A nanobody against an SseB-like protein from Kribbella

A methionine on a strand of the target lies beneath the nanobody, next to a loop of proline, glycine and serine. A second methionine, on a loop near the target's N-terminus, sits alongside. The target is a type III secretion system SseB-like protein from Kribbella, possibly just one domain of it.

Target sequence: MSEYLVAPMEEPDWVVSAEELAAALRERWPLARVGLGAVEGSSMLLEALIPLQPAPRELGVALSGTGQAVTLEPADLEAAAEFAVWFAGTLLPGRGIHLIEPGSMRSVEIVAGVSADEVRAGLT

Starting nanobody: EVQLVESGGGVVQPGGSLRLSCVASRIDYRLILVAWYRQTPGNQRDWLATIPSSGFTSYADSVKGRFTVSRDNAKNTVYLQMNSLRPEDTALYYCRDGMGDYWGQGTLVTVSS

Backbone model:
Amino acid sequence: MSEYLVAPMEEPDWVVSAEELAAALRERWPLARVGLGAVEGSSMLLEALIPLQPAPRELGVALSGTGQAVTLEPADLEAAAEFAVWFAGTLLPGRGIHLIEPGSMRSVEIVAGVSADEVRAGLT
Amino acid sequence: EVQLVESGGGVVQPGGSLRLSCVASRIDYRLILVAWYRQTPGNQRDWLATIPSSGFTSYADSVKGRFTVSRDNAKNTVYLQMNSLRPEDTALYYCRDGMGDYWGQGTLVTVSS
């Protein structure tokens, strides 16, 4: 399992609402455990844990305090790519965002109409 | 054609702090995606932190809470603030540019009593 970052490469002019993301997460993944609101000292607006198939795969999601980036941990590449495409298409249509593997700094821009398979290929 | 240049390394006592800087060798090369790594003799380079131009950061577990990566885009400079330094942090520290896959020569940090 690895960590991925879903973020704009350049400074964005948008903010994702934690409430909208929570609603979208619960609609797309009914079994997701979603928590809103930061505890004192936390910088995250939302944290979620999504059970995936096949078990015991899981996708951890954290929306940054600025609402402008998502950390995916734990994640595998397949889950990260699927999430990034869904996230961009659902919450940021027409906006610039990338899937970034922080350690290697490999990255792929999530363009309109891109498939999760194409995103995965761009990170391998 | 492009190299990154690290600076700010030195010798510090345990519990101390240092601030490293990273710039590009060419003034016309804008840093967009930058990461910090460190290496001890006989080991692979360990990833520490990554920062895109947007400023959102990601950290390795080993340095969370002690190290902070930041940037000043007007100066085209990336920083690594290292606090609560330990002898285990002794290493050669590198910055790397993710857009062109350029590295620096490294700056040495020694933490010893």
């Amino acid at each position: 399992m690895s960590e991925y970052l879903v973020a704009p490469m350049e400074e964005p002019d948008w903010v994702v609402s934690a409430e909208e993301l929570a609603a979208a997460l619960r609609e797309r993944w009914p079994l997701a455990r979603v928590g809103l609101g930061a505890v004192e000292g936390s910088s995250m607006l939302l944290e979620a844990l999504i059970p995936l198939q096949p078990a015991p795969r899981e996708l951890g999601v954290a929306l940054s305090g600025t609402g402008q980036a998502v950390t995916l941990e734990p994640a595998d590449l397949e889950a990260a790519a699927e999430f990034a495409v869904w996230f961009a298409g659902t919450l940021l249509p027409g906006r610039g965002i990338h899937l970034i593997e922080p350690g290697s700094m490999r990255s792929v821009e999530i363009v309109a109409g891109v498939s999760a398979d194409e995103v995965r290929a761009g990170l391998t | 054609e492009v190299q990154l240049v690290e600076s700010g390394g030195g010798v510090v006592q345990p519990g101390g702090s240092l601030r490293l800087s990273c710039v590009a060798s060419r003034i016309d090369y804008r840093l967009i995606l930058v990461a910090w790594y460190r290496q001890t003799p006989g080991n692979q380079r360990d990833w520490l932190a990554t920062i895109p131009s947007s400023g959102f950061t990601s950290y390795a577990d080993s340095v969370k809470g002690r190290f902070t990566v930041s940037r000043d885009n007007a100066k085209n400079t990336v920083y690594l603030q290292m606090n609560s330094l330990r002898p285990e942090d002794t290493a050669l520290y590198y910055c790397r540019d993710g857009m062109g896959d350029y590295w620096g020569q490294g700056t040495l940090v020694t933490v010893s009593s």

Residues are numbered sequentially along each chain, not by an antibody scheme. All structures and effects described here come from computation, and none from experiment.

At the start, the nanobody's Leu33 rests against both target methionines, Met9 and Met105. Its Tyr37, Trp47, Thr50 and Arg96 hydrogen-bond to the target backbone from Pro102 to Ser104, while its Ser53 and Ser54 pair with the backbone of Met9. Each change is made to the nanobody and compared with the working design, meaning the best one so far.

The first design, Phe56Trp in CDR2, is probably a worse binder. Phenylalanine lies against the target's Ser64 and Ala69. Tryptophan keeps both, reaches Met44 and hydrogen-bonds to Thr71, but the nanobody's Ser54 loses its backbone bond to Met9. The larger ring may win its new contacts by displacing the loop.

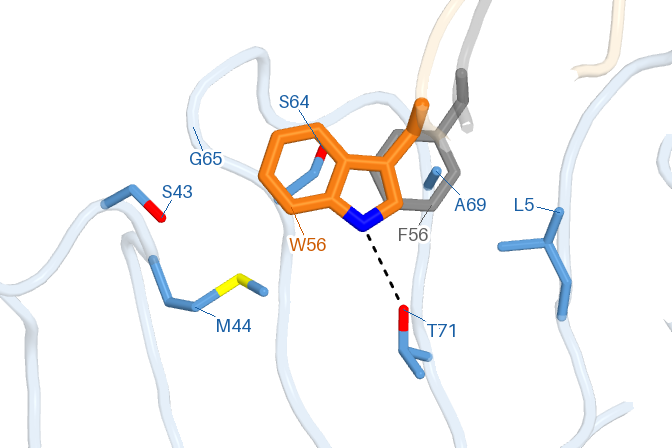
Phe56Trp among target residues including Met44, Ser64, Ala69 and Thr71, with the old side chain gray, the new one orange and the target's residues blue. These views use one predicted model apiece and draw its polar contacts as dashes; the text counts only contacts that most of the models share.

For Leu33Pro in CDR1, the model reports severely impaired binding. Leucine spans the target's Met9 and Met105, whereas the proline variant cannot be placed reliably. Proline is shorter and constrains the backbone, so it probably cannot bridge the two methionines.

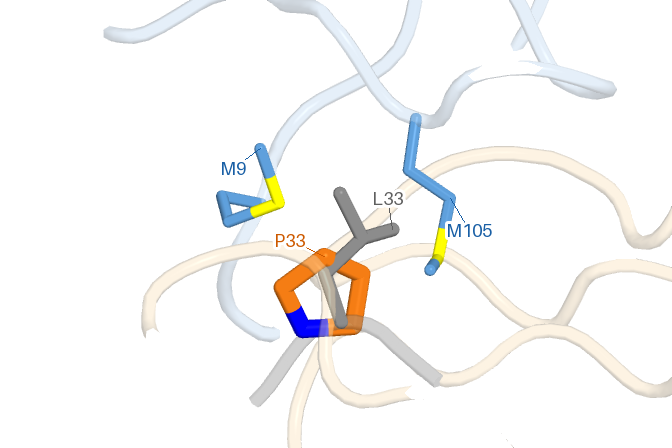
Leu33Pro laid onto the earlier pose, beside target Met9 and Met105.

The predicted verdict on Tyr59Phe in CDR2 is unfavorable. Tyrosine only grazes the target's Glu3, yet removing its hydroxyl leaves the binding position uncertain. So faint a contact does not explain the result.

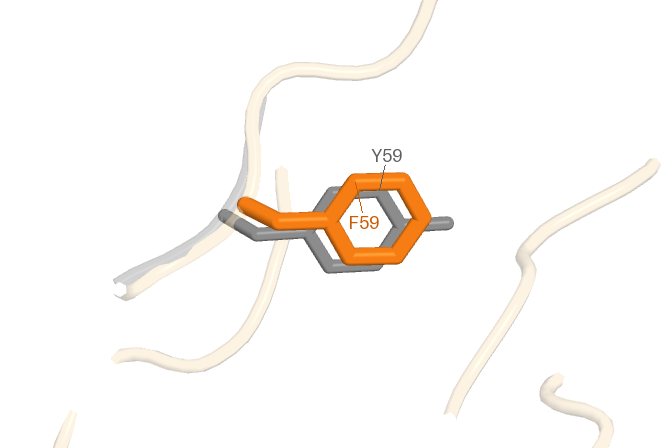
Tyr59Phe, with no target residue close enough to be drawn.

With Gly98Ile in CDR3, the target is expected to be engaged far less well. Glycine sits at the fringe of the target's Met105, and isoleucine yields no dependable complex. A branched side chain may not fit, or the loop may need glycine's backbone freedom.

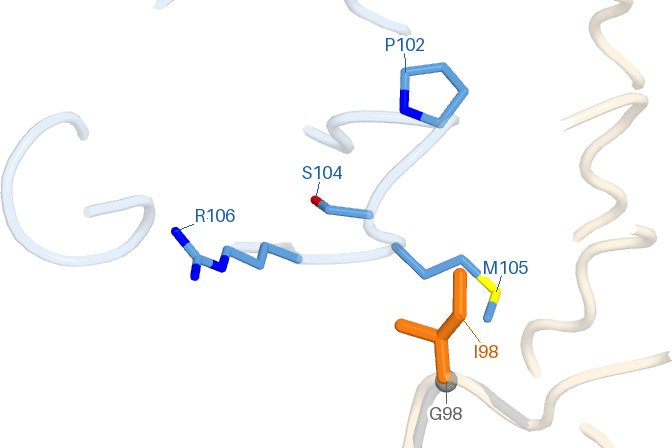
Gly98Ile laid onto the earlier pose, near target Pro102, Ser104, Met105 and Arg106.

Relative to the working design, Gly98Asp makes the modelled interaction much weaker. The light touch on the target's Met105 again gives way to an unsettled complex. Aspartate and isoleucine differ greatly in chemistry, which suggests that losing glycine is the shared problem.

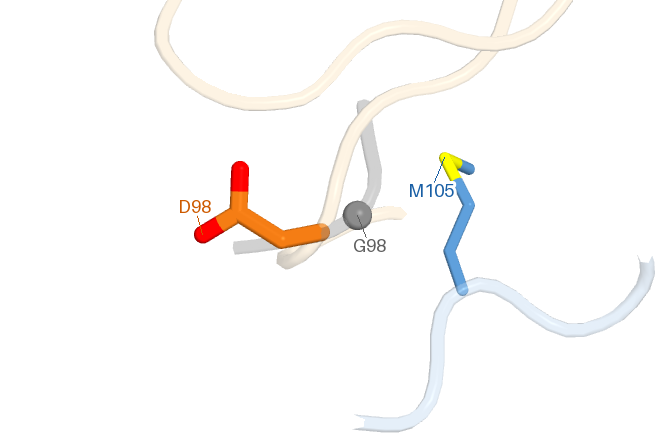
Gly98Asp laid onto the earlier pose, beside target Met105.

Arg96Lys, also in CDR3, probably gives a far worse binder. Arginine hydrogen-bonds to the backbone of the target's Ser104 and lies along Met105, while the lysine variant finds no convincing position. Since the charge is preserved, what seems to matter is arginine's reach and its flat guanidinium group.

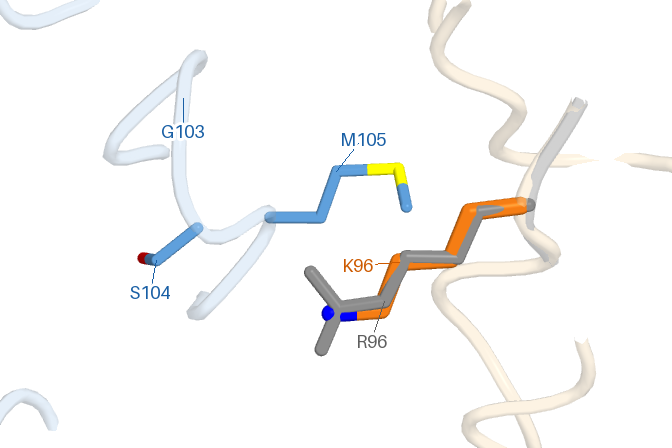
Arg96Lys laid onto the earlier pose, near target Gly103, Ser104 and Met105.

The model reports improved binding for Ser53Gly in CDR2. Serine touches and hydrogen-bonds to the target's Glu10, and also bonds backbone to backbone with Met9. Glycine retains only the backbone bond. Lost contacts do not explain a gain, though glycine may let the loop settle with less strain. The working design now carries Gly53.

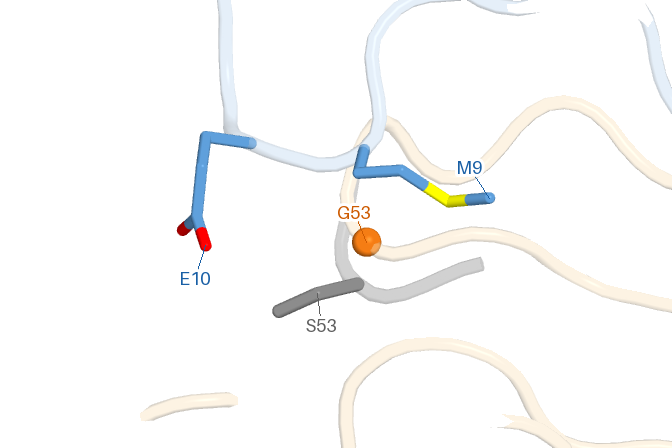
Ser53Gly beside target Met9 and Glu10.

For Gly53Pro, the prediction is strongly unfavorable. Proline presses against the target's Met9 and Glu10, but the backbone bond to Met9 disappears, as does the bond from the nanobody's Ser54 to Pro8. Farther away, the nanobody's Lys64 forms a salt bridge with the target's Glu73, which also comes near the like charge of the nanobody's Asp61. With a rigid ring and no amide hydrogen, proline seems ill suited to pairing with the target's backbone.

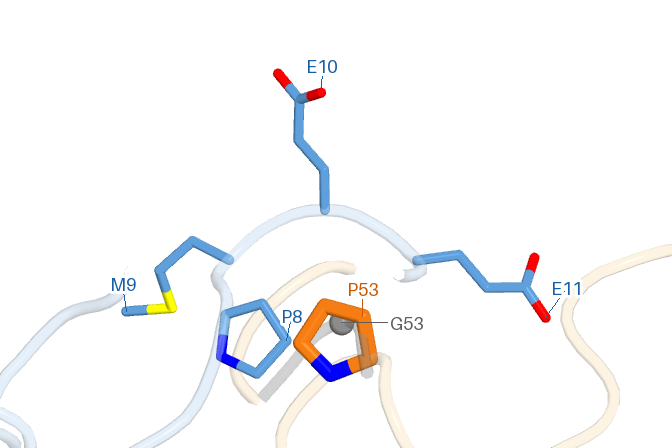
Gly53Pro beside target Pro8, Met9, Glu10 and Glu11.

With Pro52Val in CDR2, the model has the target engaged better. Proline rests on the target's Leu5, whereas valine settles against Met9 and Ile100. The nanobody's Met99 also gains Met9, its Ser54 gains contact with Glu10, and its Phe56 trades Leu5 for Gln68. A small branched hydrocarbon appears to suit this hydrophobic patch. Val52 joins Gly53 in the working design.

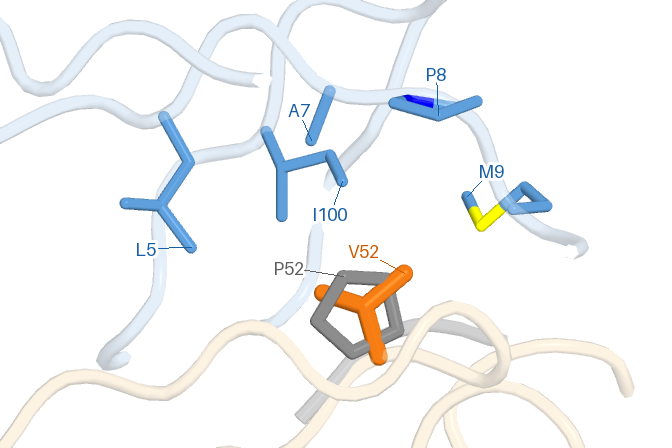
Pro52Val among target Leu5, Ala7, Pro8, Met9 and Ile100.

Tyr59Trp makes the predicted interaction weaker. Both rings merely brush the target's Glu3, so the contacts offer no explanation. As phenylalanine also falls short, tyrosine may have a role within the nanobody itself.

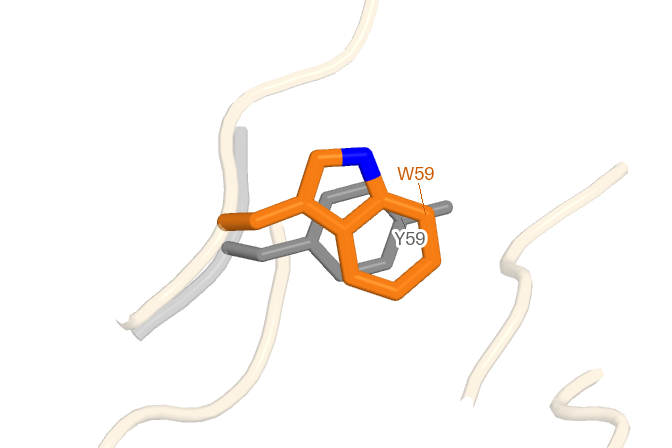
Tyr59Trp, with no target residue near enough to be shown.

Thr50Glu in CDR2 is probably a much worse binder. Threonine hydrogen-bonds to the backbone of the target's Pro102 and nestles against Pro102 and Met105. Glutamate still touches Pro102, but bonds to the Gly103 backbone instead and leaves Met105. The nanobody also loses the bonds from Trp47 to Pro102 and from Ser58 to Glu3, along with Val52's contact with Ile100. A long, charged side chain likely disrupts this close, largely nonpolar fit.

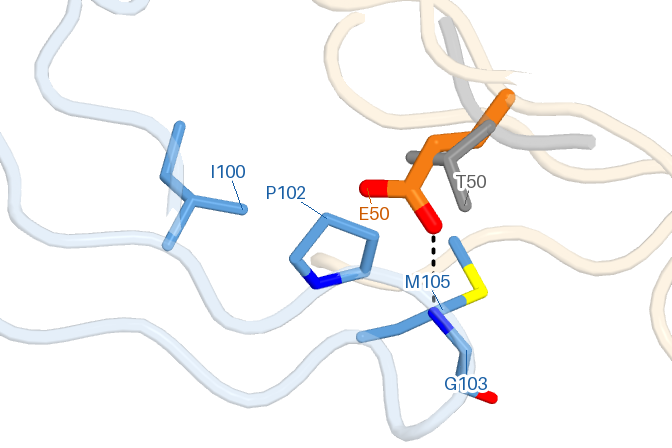
Thr50Glu among target Ile100, Pro102, Gly103 and Met105.

Gly53Pro, now alongside Val52, comes out of the model with impaired binding. Proline again exchanges the backbone bond to the target's Met9 for contact with Met9 and Glu10, and the nanobody's Ser54 again loses its bond to Pro8. The nanobody's Phe56 regains Leu5, but Val52 comes off Met9 and Ile100. The repeat supports the idea that backbone pairing matters more here than side-chain contact.

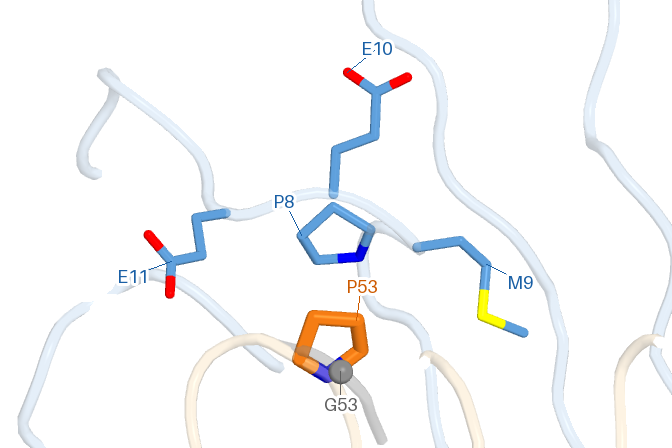
Gly53Pro in the Val52 design, beside target Pro8, Met9, Glu10 and Glu11.

The computed call on Arg30Lys in CDR1 is neutral. Either side chain forms a salt bridge with the target's Glu10, so lysine appears an adequate substitute here. The working design keeps arginine.

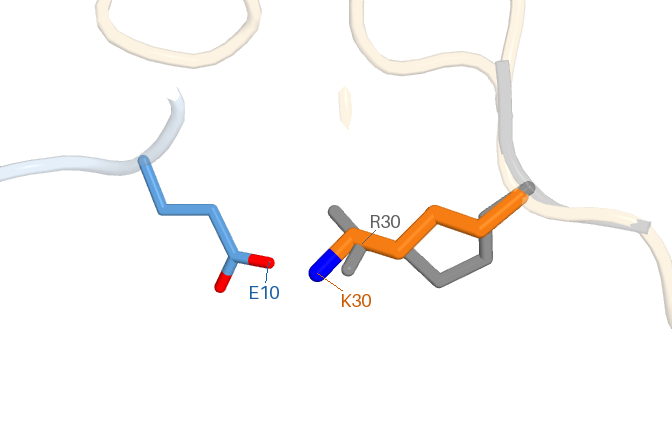
Arg30Lys beside target Glu10.

With Gly98Tyr in place, predicted engagement of the target is far poorer. Glycine's marginal contact with the target's Met105 gives way to a complex with no reliable arrangement. An aromatic ring seems no more welcome than the smaller replacements.

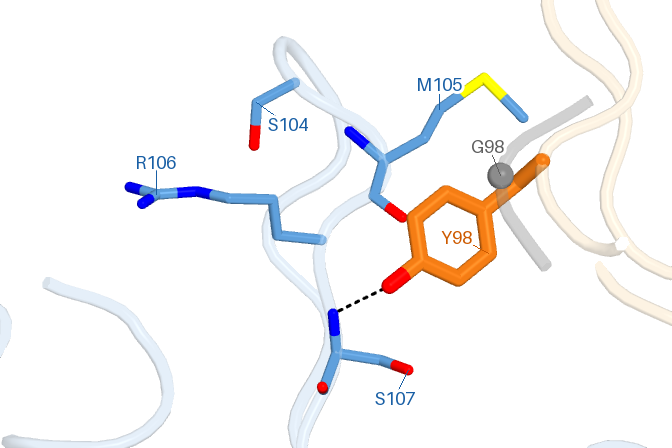
Gly98Tyr near target Ser104, Met105, Arg106 and Ser107.

Arg30Asp leaves the modelled interaction neither stronger nor weaker. The salt bridge to the target's Glu10 goes, and aspartate finds no lasting partner. Elsewhere, the nanobody's Phe56 picks up Thr66 and its Met99 lets go of Met9. If even charge reversal is tolerated, the bridge probably contributes little. Arg30 stays.

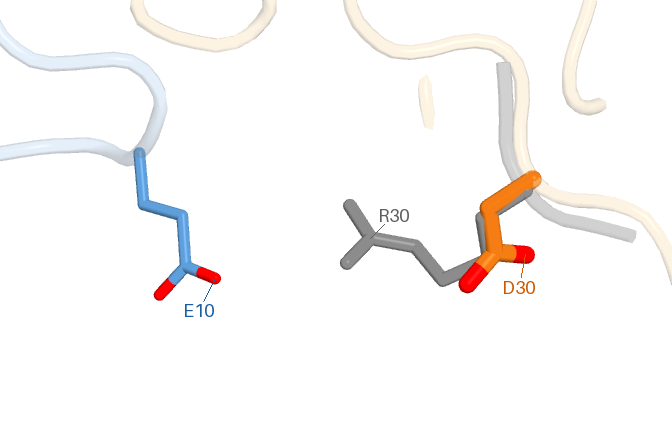
Arg30Asp beside target Glu10.

Gly98Trp probably makes a far worse binder. Where glycine hardly reaches the target's Met105, tryptophan lies against it and hydrogen-bonds to its backbone, but the nanobody's Met99 loses Met9. Together with the other replacements, this suggests that a side chain here distorts CDR3 at a cost that new contacts do not repay.

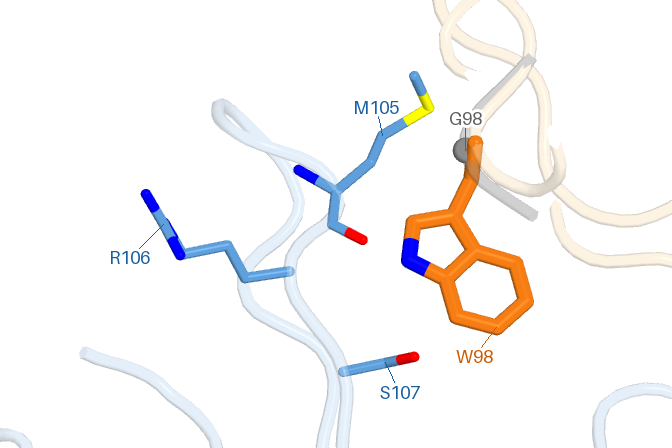
Gly98Trp near target Met105, Arg106 and Ser107.

The model reports essentially unaltered binding for Ile32Leu in CDR1. Isoleucine contacts the target's Met9, whereas leucine contacts Glu10, and the nanobody's Val52 slips off Ile100. Either shape seems acceptable, and the working design retains Ile32.

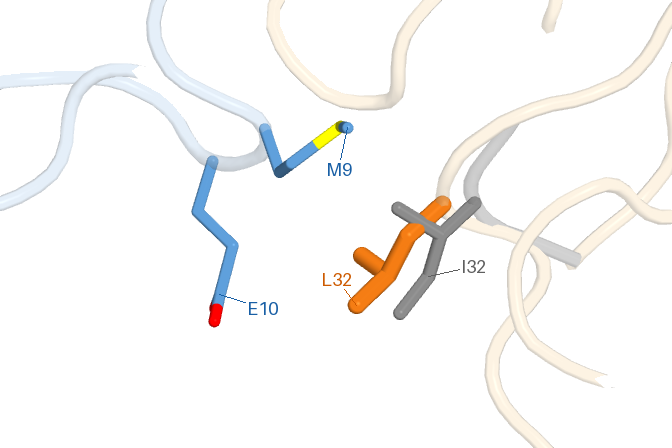
Ile32Leu beside target Met9 and Glu10.

The predicted verdict on Thr50Ile is unfavorable. Isoleucine preserves contact with the target's Pro102 and Met105, but has no hydroxyl to bond to the Pro102 backbone. The nanobody's Tyr37 gains Met105, while its Ser54 loses contact with Glu10. Glutamate forfeits the same hydrogen bond, so threonine's compact shape and hydroxyl both seem useful.

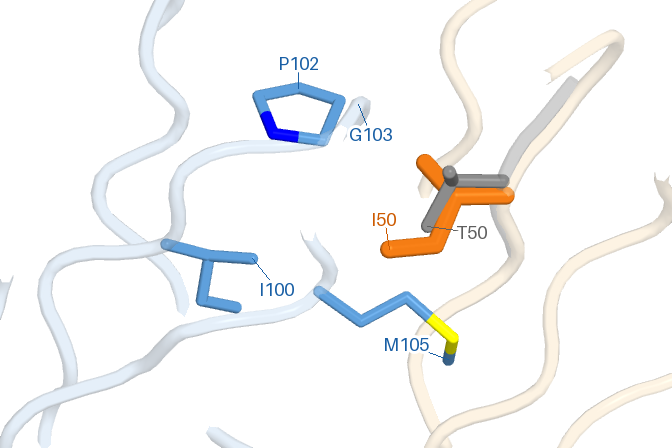
Thr50Ile among target Ile100, Pro102, Gly103 and Met105.

With Phe56Ala in place, the target is expected to be engaged better. The ring's contacts with the target's Ser64, Gln68 and Ala69 give way to light touches on Leu5, Ala7 and Ala69, and the nanobody's Ile32 adds contact with Glu10. Since tryptophan does worse and alanine better, bulk here may hinder the seating of CDR2. Ala56 is carried forward.

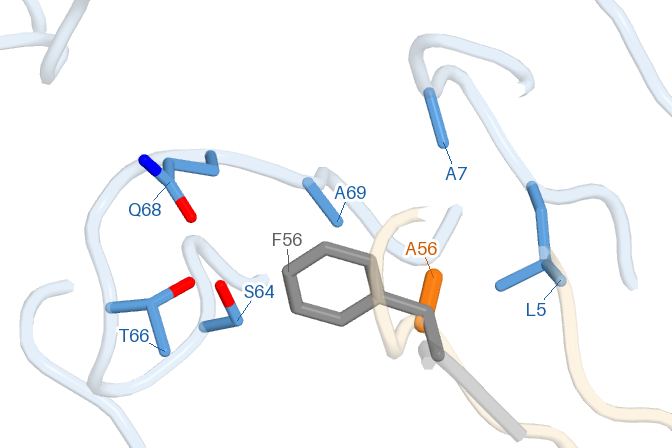
Phe56Ala among target Leu5, Ala7, Ser64, Thr66, Gln68 and Ala69.

The best design overall combines Pro52Val, Ser53Gly and Phe56Ala, all in CDR2. It is predicted to bind far better than the starting nanobody, and its interface is modelled with confidence.

Final nanobody: EVQLVESGGGVVQPGGSLRLSCVASRIDYRLILVAWYRQTPGNQRDWLATIVGSGATSYADSVKGRFTVSRDNAKNTVYLQMNSLRPEDTALYYCRDGMGDYWGQGTLVTVSS

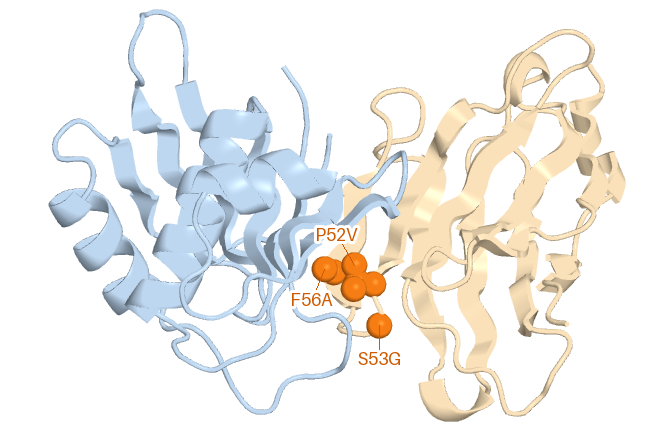
The whole final complex, with the target pale blue, the nanobody pale orange and the side chains that differ from the start as orange spheres.

For this target, the predictions favor hydrophobic cover over its two methionines and hydrogen bonds to the nearby backbone. On the nanobody, Leu33 spans Met9 and Met105, and Val52 fits against Met9 and Ile100. Thr50 supplies a small hydroxyl-bearing side chain at the target's Pro102, and arginine at 96 reaches the Ser104 backbone. The nanobody's Tyr37 and Trp47 bond to the same loop, though neither is varied here.

The predictions also favor a compact CDR2, with glycine at 53 and Ser54 pairing with the target's Met9 backbone, and alanine at 56. Glycine at 98 and tyrosine at 59 are best retained, although they make little contact. Position 30 tolerates either charge, and 32 takes isoleucine or leucine. The changes they argue against are proline at 33 or 53, glutamate or isoleucine at 50, lysine at 96, a large ring at 56 and an added side chain at 98.